# Fitting a minibinder to a DUF1918 domain-containing protein

How can one binder suit a surface that mixes charged side chains, nonpolar patches and exposed backbone? Covering a nonpolar group is usually favorable, but a polar group that loses its water needs a new partner. This site on a DUF1918 domain-containing protein poses that problem to a helical, 90-residue minibinder.

Target: MSGERVGFRFTHADAVVKRNPQGRSRRGWVMEAVEQTTSRGTKMPAYRIRWRDSERPEIVLQHMLIADPDPTPPPEGVNLVPPAPKA

Starting binder: SVSEEEVEDLVESFLDLADGEESFDEAMPKFLKRVRKISPELYRIAKSEYERFKRAMRRRRGGGDSSGDNQLFKQFMEDLQDKFIAAIRQ

Computed backbone of the complex, before any changes:
């Protein structure tokens, strides 16, 4: 039985880059790990991301993210507290 | 012959290949090589679904929101698994 195969690569406050095949990258920080699931029950690691250039967070699948090669800590005033609950 | 559990494992292994710094486009050739070793029929299905996914992603040109990207990828994974299962049941 396939249980959780989810291996999260990132944790709270990690700096990440979302790659876009069309050439534009977007940078942000991990707020929390979020599990996504297909209709067949395949579990996919994802994250709530706080973007450097937007206060509106988004959920991004792990395979679209890499570690930011030029990480900066979140500036003062940036809220990375994840919303509850997590599971 | 390939079981349904093996199909589930195969599809999930693609997520492992897609991890890291490589793009989805770099992970797909490695995945297709694995699928081809298992079944030429599944290989043809995976190639076809990948081409459909690439076309759908191109049509999102100018859409940058992650929700749409996530949905297309989830649909790709679901279609791939559904068609693999259908193929092994015949």
């Amino acid at each position: 039985m396939s249980g959780e195969r989810v291996g999260f690569r990132f944790t709270h406050a990690d700096a990440v880059v979302k790659r876009n095949p069309q050439g534009r990258s977007r940078r942000g920080w991990v707020m929390e790990a979020v599990e996504q699931t297909t209709s067949r029950g395949t579990k996919m690691p994802a994250y709530r991301i706080r973007w450097r250039d937007s206060e509106r967070p988004e959920i991004v699948l792990q395979h679209m993210l890499i570690a930011d090669p030029d990480p900066t800590p979140p500036p003062e005033g940036v809220n990375l507290v994840p919303p509850a609950p997590k599971a | 012959s390939v079981s349904e559990e093996e199909v589930e494992d195969l599809v999930e292994s693609f997520l492992d290949l897609a991890d890291g710094e490589e793009s989805f486009d770099e992970a797909m050739p490695k995945f297709l090589k694995r699928v081809r070793k298992i079944s030429p029929e599944l290989y043809r299905i995976a190639k076809s679904e990948y081409e459909r996914f690439k076309r759908a992603m191109r049509r999102r040109r100018g859409g940058g929101d992650s929700s749409g990207d996530n949905q297309l990828f989830k649909q790709f994974m679901e279609d791939l698994q559904d068609k693999f299962i259908a193929a092994i049941r015949q």

Every structure and outcome here reflects a computational prediction of the interface, with nothing measured at the bench.

The binder initially meets the target through helix 4, with help from helices 1 and 2. All mutations are in the binder, and each mutant is built from and compared with the working design, the best so far.

## Mutant 1

Q: What happens on changing glutamate 21 to lysine in a loop and glutamine 81 to aspartate in helix 4?

A: Computed binding holds about level, so the working design stays. Position 21 only grazes the target either way. Asp81 trades a hydrogen bond to target Thr42 for a salt bridge to target Arg40, perhaps an even exchange.

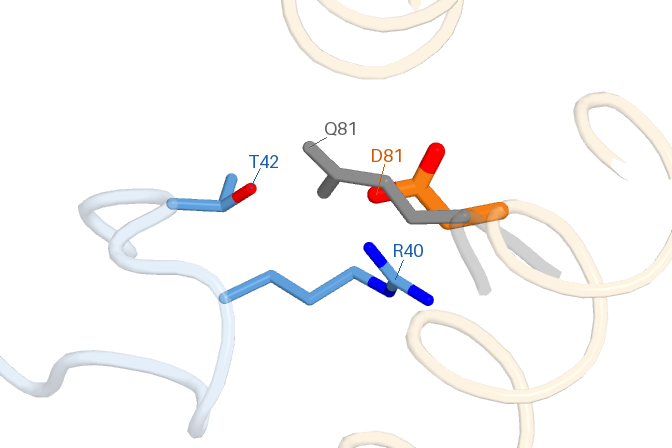
Glutamine 81 to aspartate, with the old side chain gray, the new one orange, and target Arg40 and Thr42 blue. The close-ups each come from a single predicted structure, whose polar contacts are dashed; the description keeps to bonds found in a majority of the models.

## Mutant 2

Q: How about aspartate 65 to asparagine in a loop, with phenylalanine 73 to glutamine in helix 4?

A: Computed binding drops sharply, and the binder has no reliable placement. Asp65 scarcely met the target, whereas Phe73 lay against target Met44, Leu61 and His63. A polar amide probably covers that largely nonpolar patch poorly, though neither mutation is tested alone.

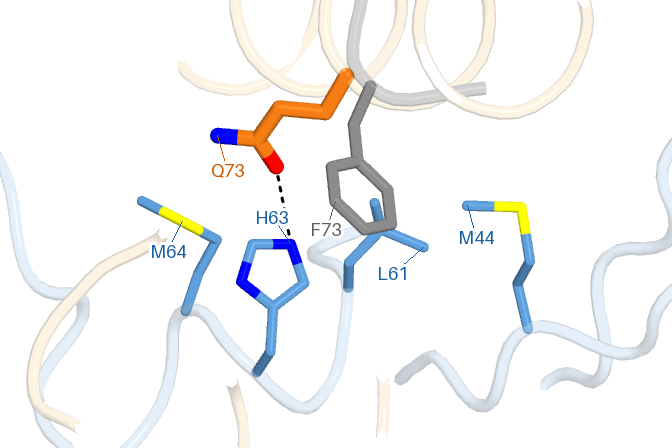
Phenylalanine 73 to glutamine, with target Met44, Leu61, His63 and Met64.

## Mutant 3

Q: What follows from alanine 18 to methionine in helix 1, glutamate 21 to isoleucine, and aspartate 69 to leucine in helix 4?

A: Computed binding goes far down, leaving the complex uncertain. Ala18 touched target His63, and Asp69 formed a salt bridge with target Lys18. Leucine cannot supply that charge pairing, one plausible cause among the three mutations.

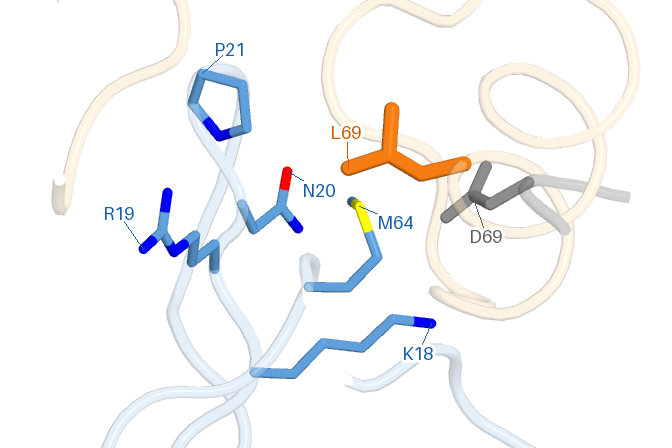
Aspartate 69 to leucine, with target Lys18 and Met64.

## Mutant 4

Q: What does serine 66 to leucine, in helix 4, do alone?

A: It sends computed binding steeply down, with no dependable pose. Ser66 hydrogen-bonded to target Lys18 and Glu58. Leucine removes the hydroxyl and adds greasy bulk, which likely fits badly between these charged groups.

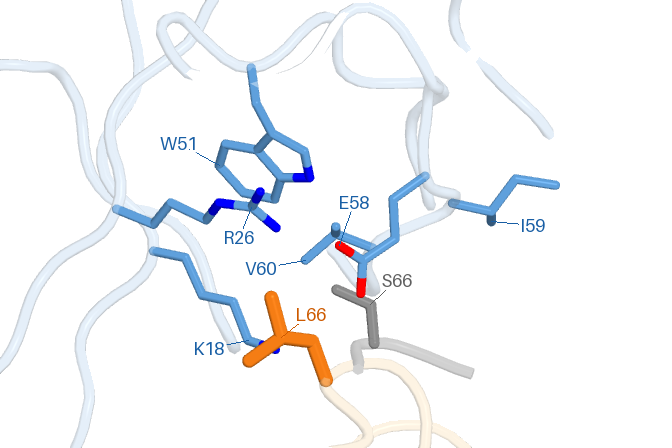
Serine 66 to leucine, with target Lys18, Trp51 and Glu58.

## Mutant 5

Q: How does asparagine 70 to aspartate, in helix 4, fare?

A: Computed binding goes down. Asn70 hydrogen-bonded to the backbone of target Ile59. Asp70 instead reaches the backbone of target Leu61 and pairs with target Lys18, which loses its salt bridge to binder Asp69. The new charge also sits near target Glu58, so the mutant seems to relocate a salt bridge while adding repulsion.

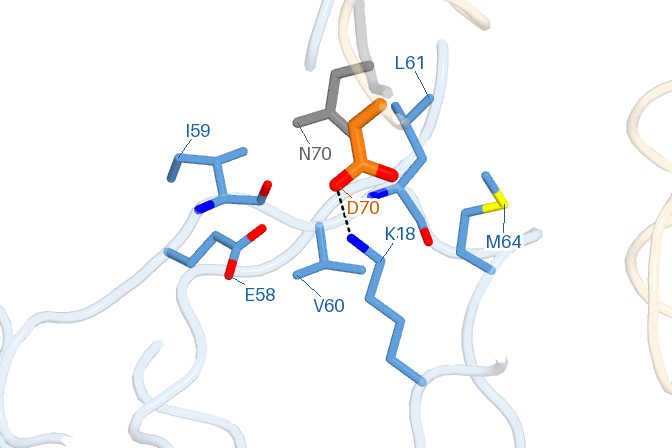
Asparagine 70 to aspartate, with target Lys18, Glu58, Ile59 and Leu61.

## Mutant 6

Q: What if aspartate 19 to glutamate, in helix 1, joins asparagine 70 to threonine and phenylalanine 73 to methionine?

A: Computed binding falls. Thr70 preserves asparagine's contacts, but Glu19 loses the hydrogen bond to target Gln62, and Met73 no longer rests on target Met44. Binder Ser66 also loses its side-chain hydrogen bonds. The cost cannot be assigned to one mutation.

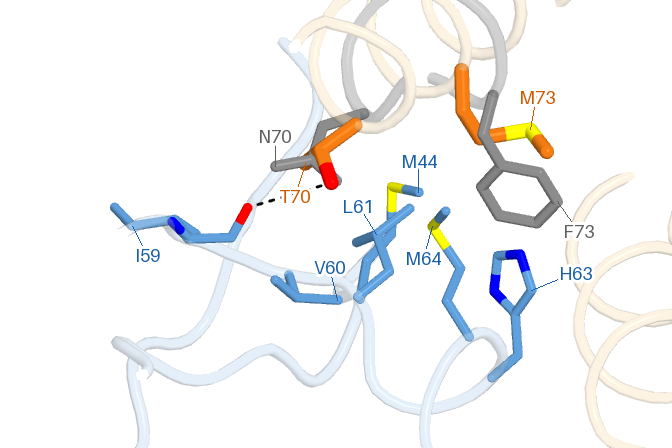
Asparagine 70 to threonine and phenylalanine 73 to methionine, with target Met44, Ile59, Leu61 and His63.

## Mutant 7

Q: What comes of serine 13 to alanine and leucine 15 to glutamate, both in helix 1?

A: Computed binding is essentially unchanged, and neither mutation is kept. Position 13 has no lasting contact, and Glu15 gives up leucine's packing against target Met44. The binder shifts, and new hydrogen bonds from its backbone to target Gln62 and His63 may compensate.

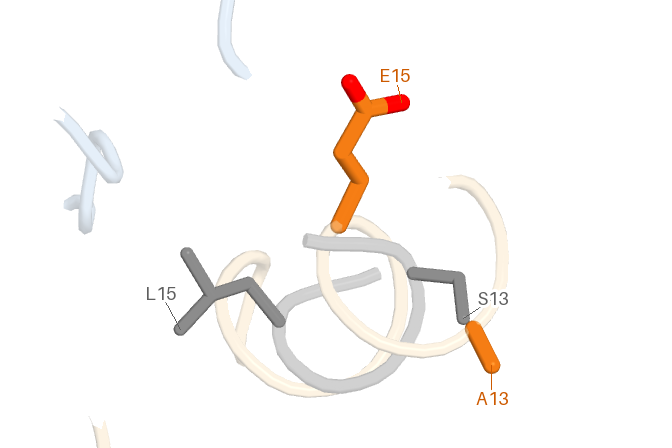
Leucine 15 to glutamate and serine 13 to alanine, with the old binder overlaid on the new pose.

## Mutant 8

Q: Where do serine 66 to methionine and glutamate 78 to histidine, both in helix 4, lead?

A: Computed binding plunges, and no trustworthy pose emerges. Glu78 lay against target Thr38 and hydrogen-bonded to target Ser39, so its loss may matter. Methionine at 66 could also repeat leucine's apparent problem of nonpolar bulk among charges.

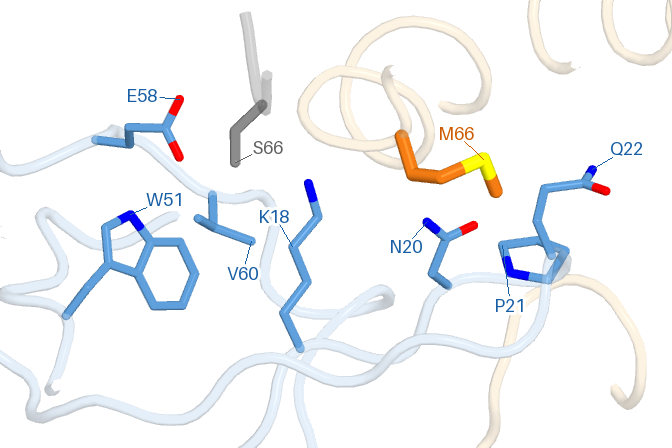
Serine 66 to methionine, overlaid on the earlier pose, with target Lys18, Trp51 and Glu58.

## Mutant 9

Q: What about leucine 15 to valine, methionine 57 to leucine in helix 3, and glutamine 81 to histidine?

A: Computed binding declines. Val15 still meets target Met44, and Leu57 picks up target Pro21. His81 stays against target Arg40 but lacks the hydrogen bond to target Thr42. That loss or valine's shorter reach may contribute.

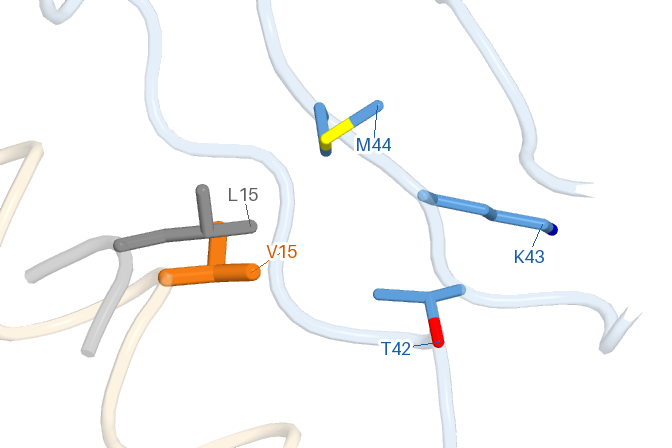
Leucine 15 to valine, with target Thr42, Lys43 and Met44.

## Mutant 10

Q: What happens with alanine 18 to leucine, plus serine 67 to glutamate in helix 4?

A: Computed binding goes up, and this becomes the working design. Leu18 sits against target His63 as alanine did, while position 67 still only brushes target Glu58. Leucine may cover the histidine ring more fully, but the contacts do not clearly explain the gain.

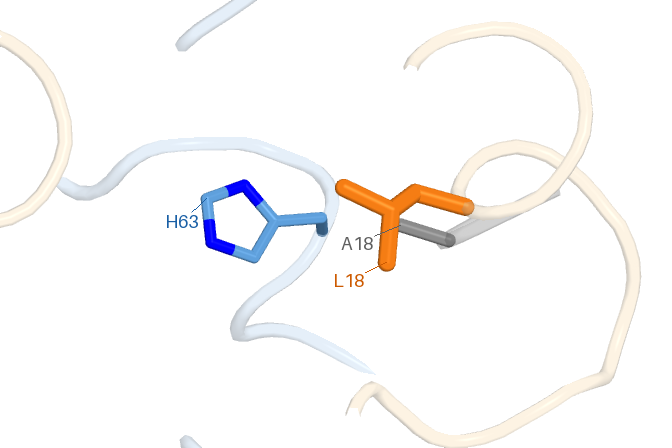
Alanine 18 to leucine, with target His63.

## Mutant 11

Q: How do leucine 15 to isoleucine, aspartate 19 to glutamate and, in helix 2, phenylalanine 24 to glutamate fare together?

A: Computed binding rises, and all three are carried forward. Ile15 keeps contact with target Met44. Glu19 exchanges polar links to target Arg5 and Gln62 for packing against target Pro45. Phe24 had no stable contact in the previous working design, whereas Glu24 both touches and hydrogen-bonds to target His63, a possible source of the gain.

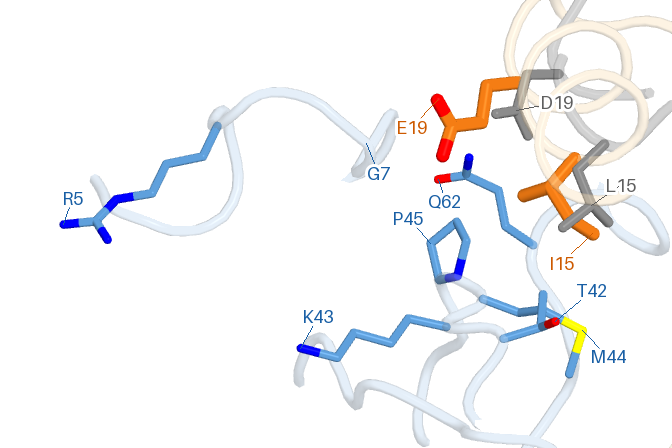
Aspartate 19 to glutamate and leucine 15 to isoleucine, with target Arg5, Met44, Pro45 and Gln62.

## Mutant 12

Q: What results from asparagine 70 to histidine and glutamate 78 to arginine?

A: Computed binding falls a long way, and the binder's position becomes uncertain. A ring may crowd the target backbone at Ile59, where Asn70 bonded. Glu78 lay against target Arg40, so reversing its charge could add repulsion. Either or both could be responsible.

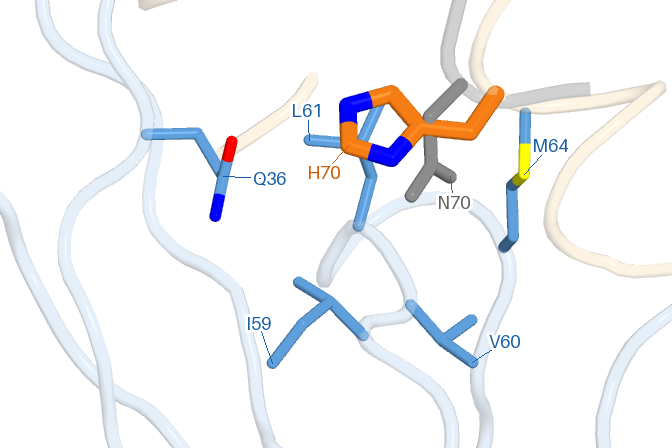
Asparagine 70 to histidine, with target Ile59, Val60 and Leu61.

## Mutant 13

Q: What does glutamate 24 to phenylalanine, restoring the original residue, do?

A: Computed binding goes down, so Glu24 stays. Phe24 touches target His63 but cannot make glutamate's hydrogen bond. This single reversal isolates position 24 and suggests that a polar partner for the histidine serves better here than packing alone.

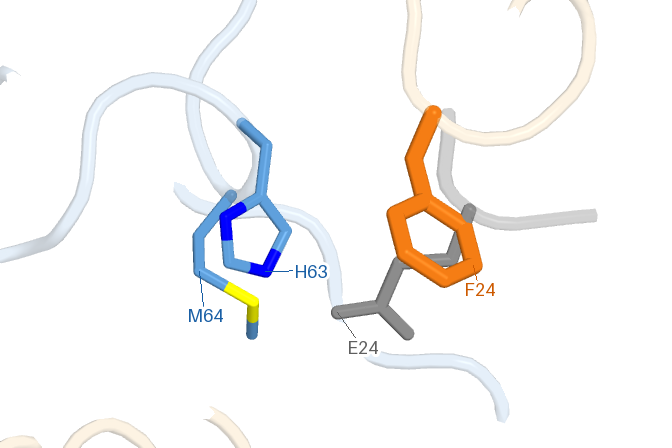
Glutamate 24 to phenylalanine, with target His63 and Met64.

## Mutant 14

Q: How about leucine 18 to lysine, with aspartate 82 to asparagine in helix 4?

A: The drop in computed binding is large. Lys18 leaves target His63, and binder Glu24 loses its packing there too. Asn82 reduces a salt bridge with target Arg40 to a hydrogen bond. Two separate parts of the interface appear to suffer, in unknown proportion.

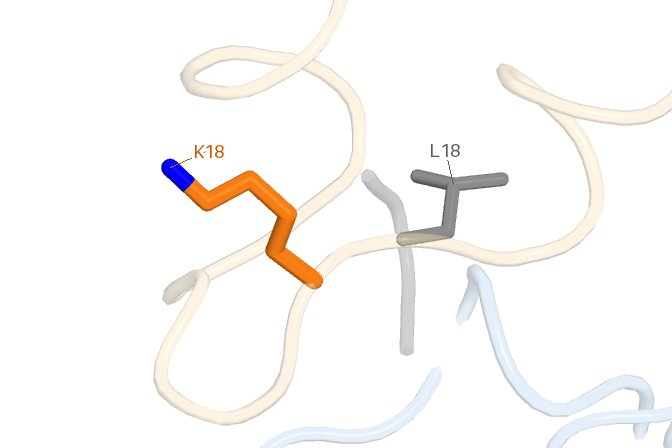
Leucine 18 to lysine, with the old binder overlaid on the new pose.

## Mutant 15

Q: What follows from leucine 18 to proline, glutamate 22 to aspartate in a loop, and phenylalanine 73 to tryptophan?

A: Computed binding goes sharply down. Pro18 and binder Glu24 both lose target His63, perhaps because proline distorts helix 1. Trp73 gains a hydrogen bond to that histidine but loses target Met44. Position 22 makes no lasting contact either way.

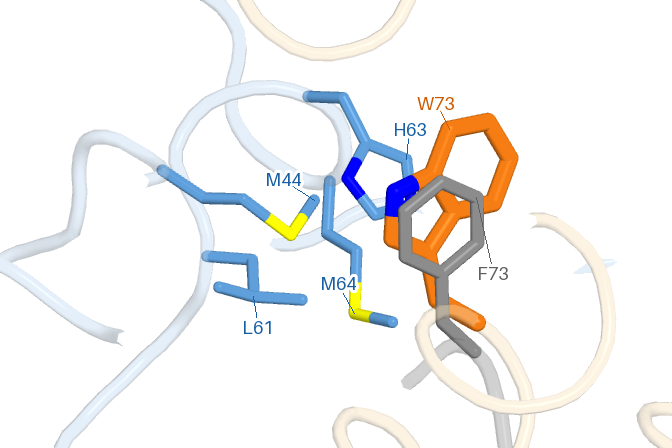
Phenylalanine 73 to tryptophan, with target Met44, Leu61 and His63.

## Mutant 16

Q: What does arginine 60 to phenylalanine, in helix 3, do?

A: It lowers computed binding greatly. Neither side chain steadily touches the target, yet the pose shifts, and binder Ile15 and Leu18 lose target Met44 and His63, respectively. Direct contacts do not explain the shift, so the effect is presumably indirect.

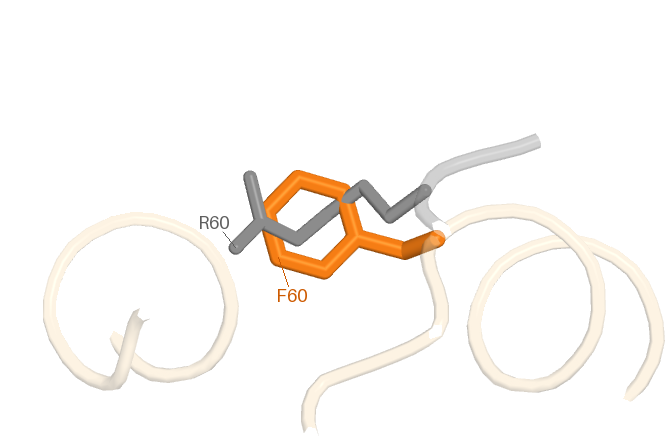
Arginine 60 to phenylalanine, with no target residue near enough to draw.

## Mutant 17

Q: How does asparagine 70 to threonine fare on its own?

A: Computed binding goes up, and the mutation is kept. Thr70 hydrogen-bonds to the target backbone at Leu61 as well as Ile59. Its compact hydroxyl can both donate and accept, which probably suits this strand. Binder Ser66 meanwhile trades its side-chain hydrogen bonds for packing against target Lys18 and Trp51. In mutant 6, the accompanying mutations or the earlier background may have hidden this benefit.

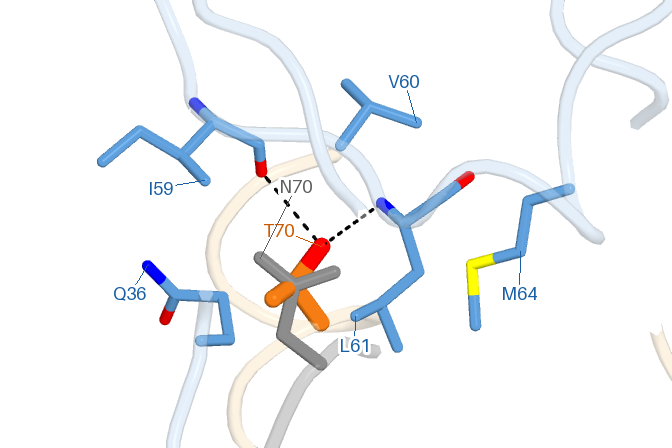
Asparagine 70 to threonine, with target Ile59, Val60 and Leu61.

## What this target wants from a binder

Mutant 17 is the best design overall, with computed binding far above the start and a confidently predicted interface. It carries the new residues Ile15, Leu18, Glu19, Glu24, Glu67 and Thr70.

Final binder: SVSEEEVEDLVESFIDLLEGEESEDEAMPKFLKRVRKISPELYRIAKSEYERFKRAMRRRRGGGDSEGDTQLFKQFMEDLQDKFIAAIRQ

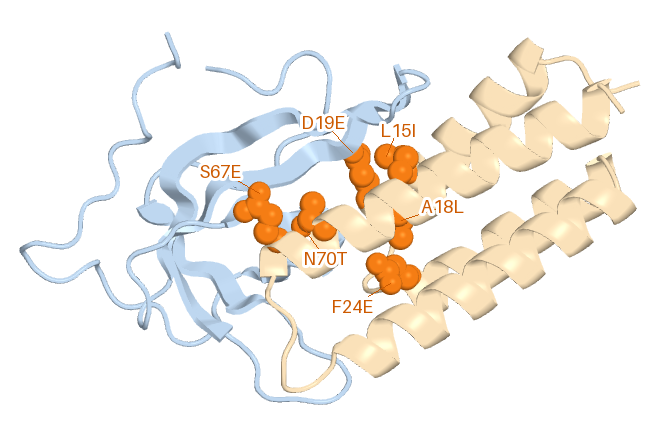
The final complex, with the target pale blue, the binder pale orange and the changed side chains as orange spheres.

Along binder helix 4, the predictions favor a small residue at 66 and a compact, neutral hydrogen-bonder, threonine, at 70. They favor phenylalanine at 73, spanning target Met44, Leu61, His63 and Met64, though its replacements all come with other mutations. The best design also keeps Asp69 paired with target Lys18, Asp82 paired with target Arg40, and Glu78 and Gln81 hydrogen-bonded along the target stretch from Thr38 to Thr42.

Around target His63, the predictions favor nonpolar leucine at binder position 18 and hydrogen-bonding glutamate at 24, the latter supported by a single mutation. Binder position 15 appears more tolerant.

They argue against nonpolar bulk at 66, negative charge at 70 and phenylalanine at 60, even though that position makes no steady contact. Less certainly, because the evidence comes from combined mutations, they also disfavor lysine or proline at 18 and replacing the acids at 69, 78 and 82.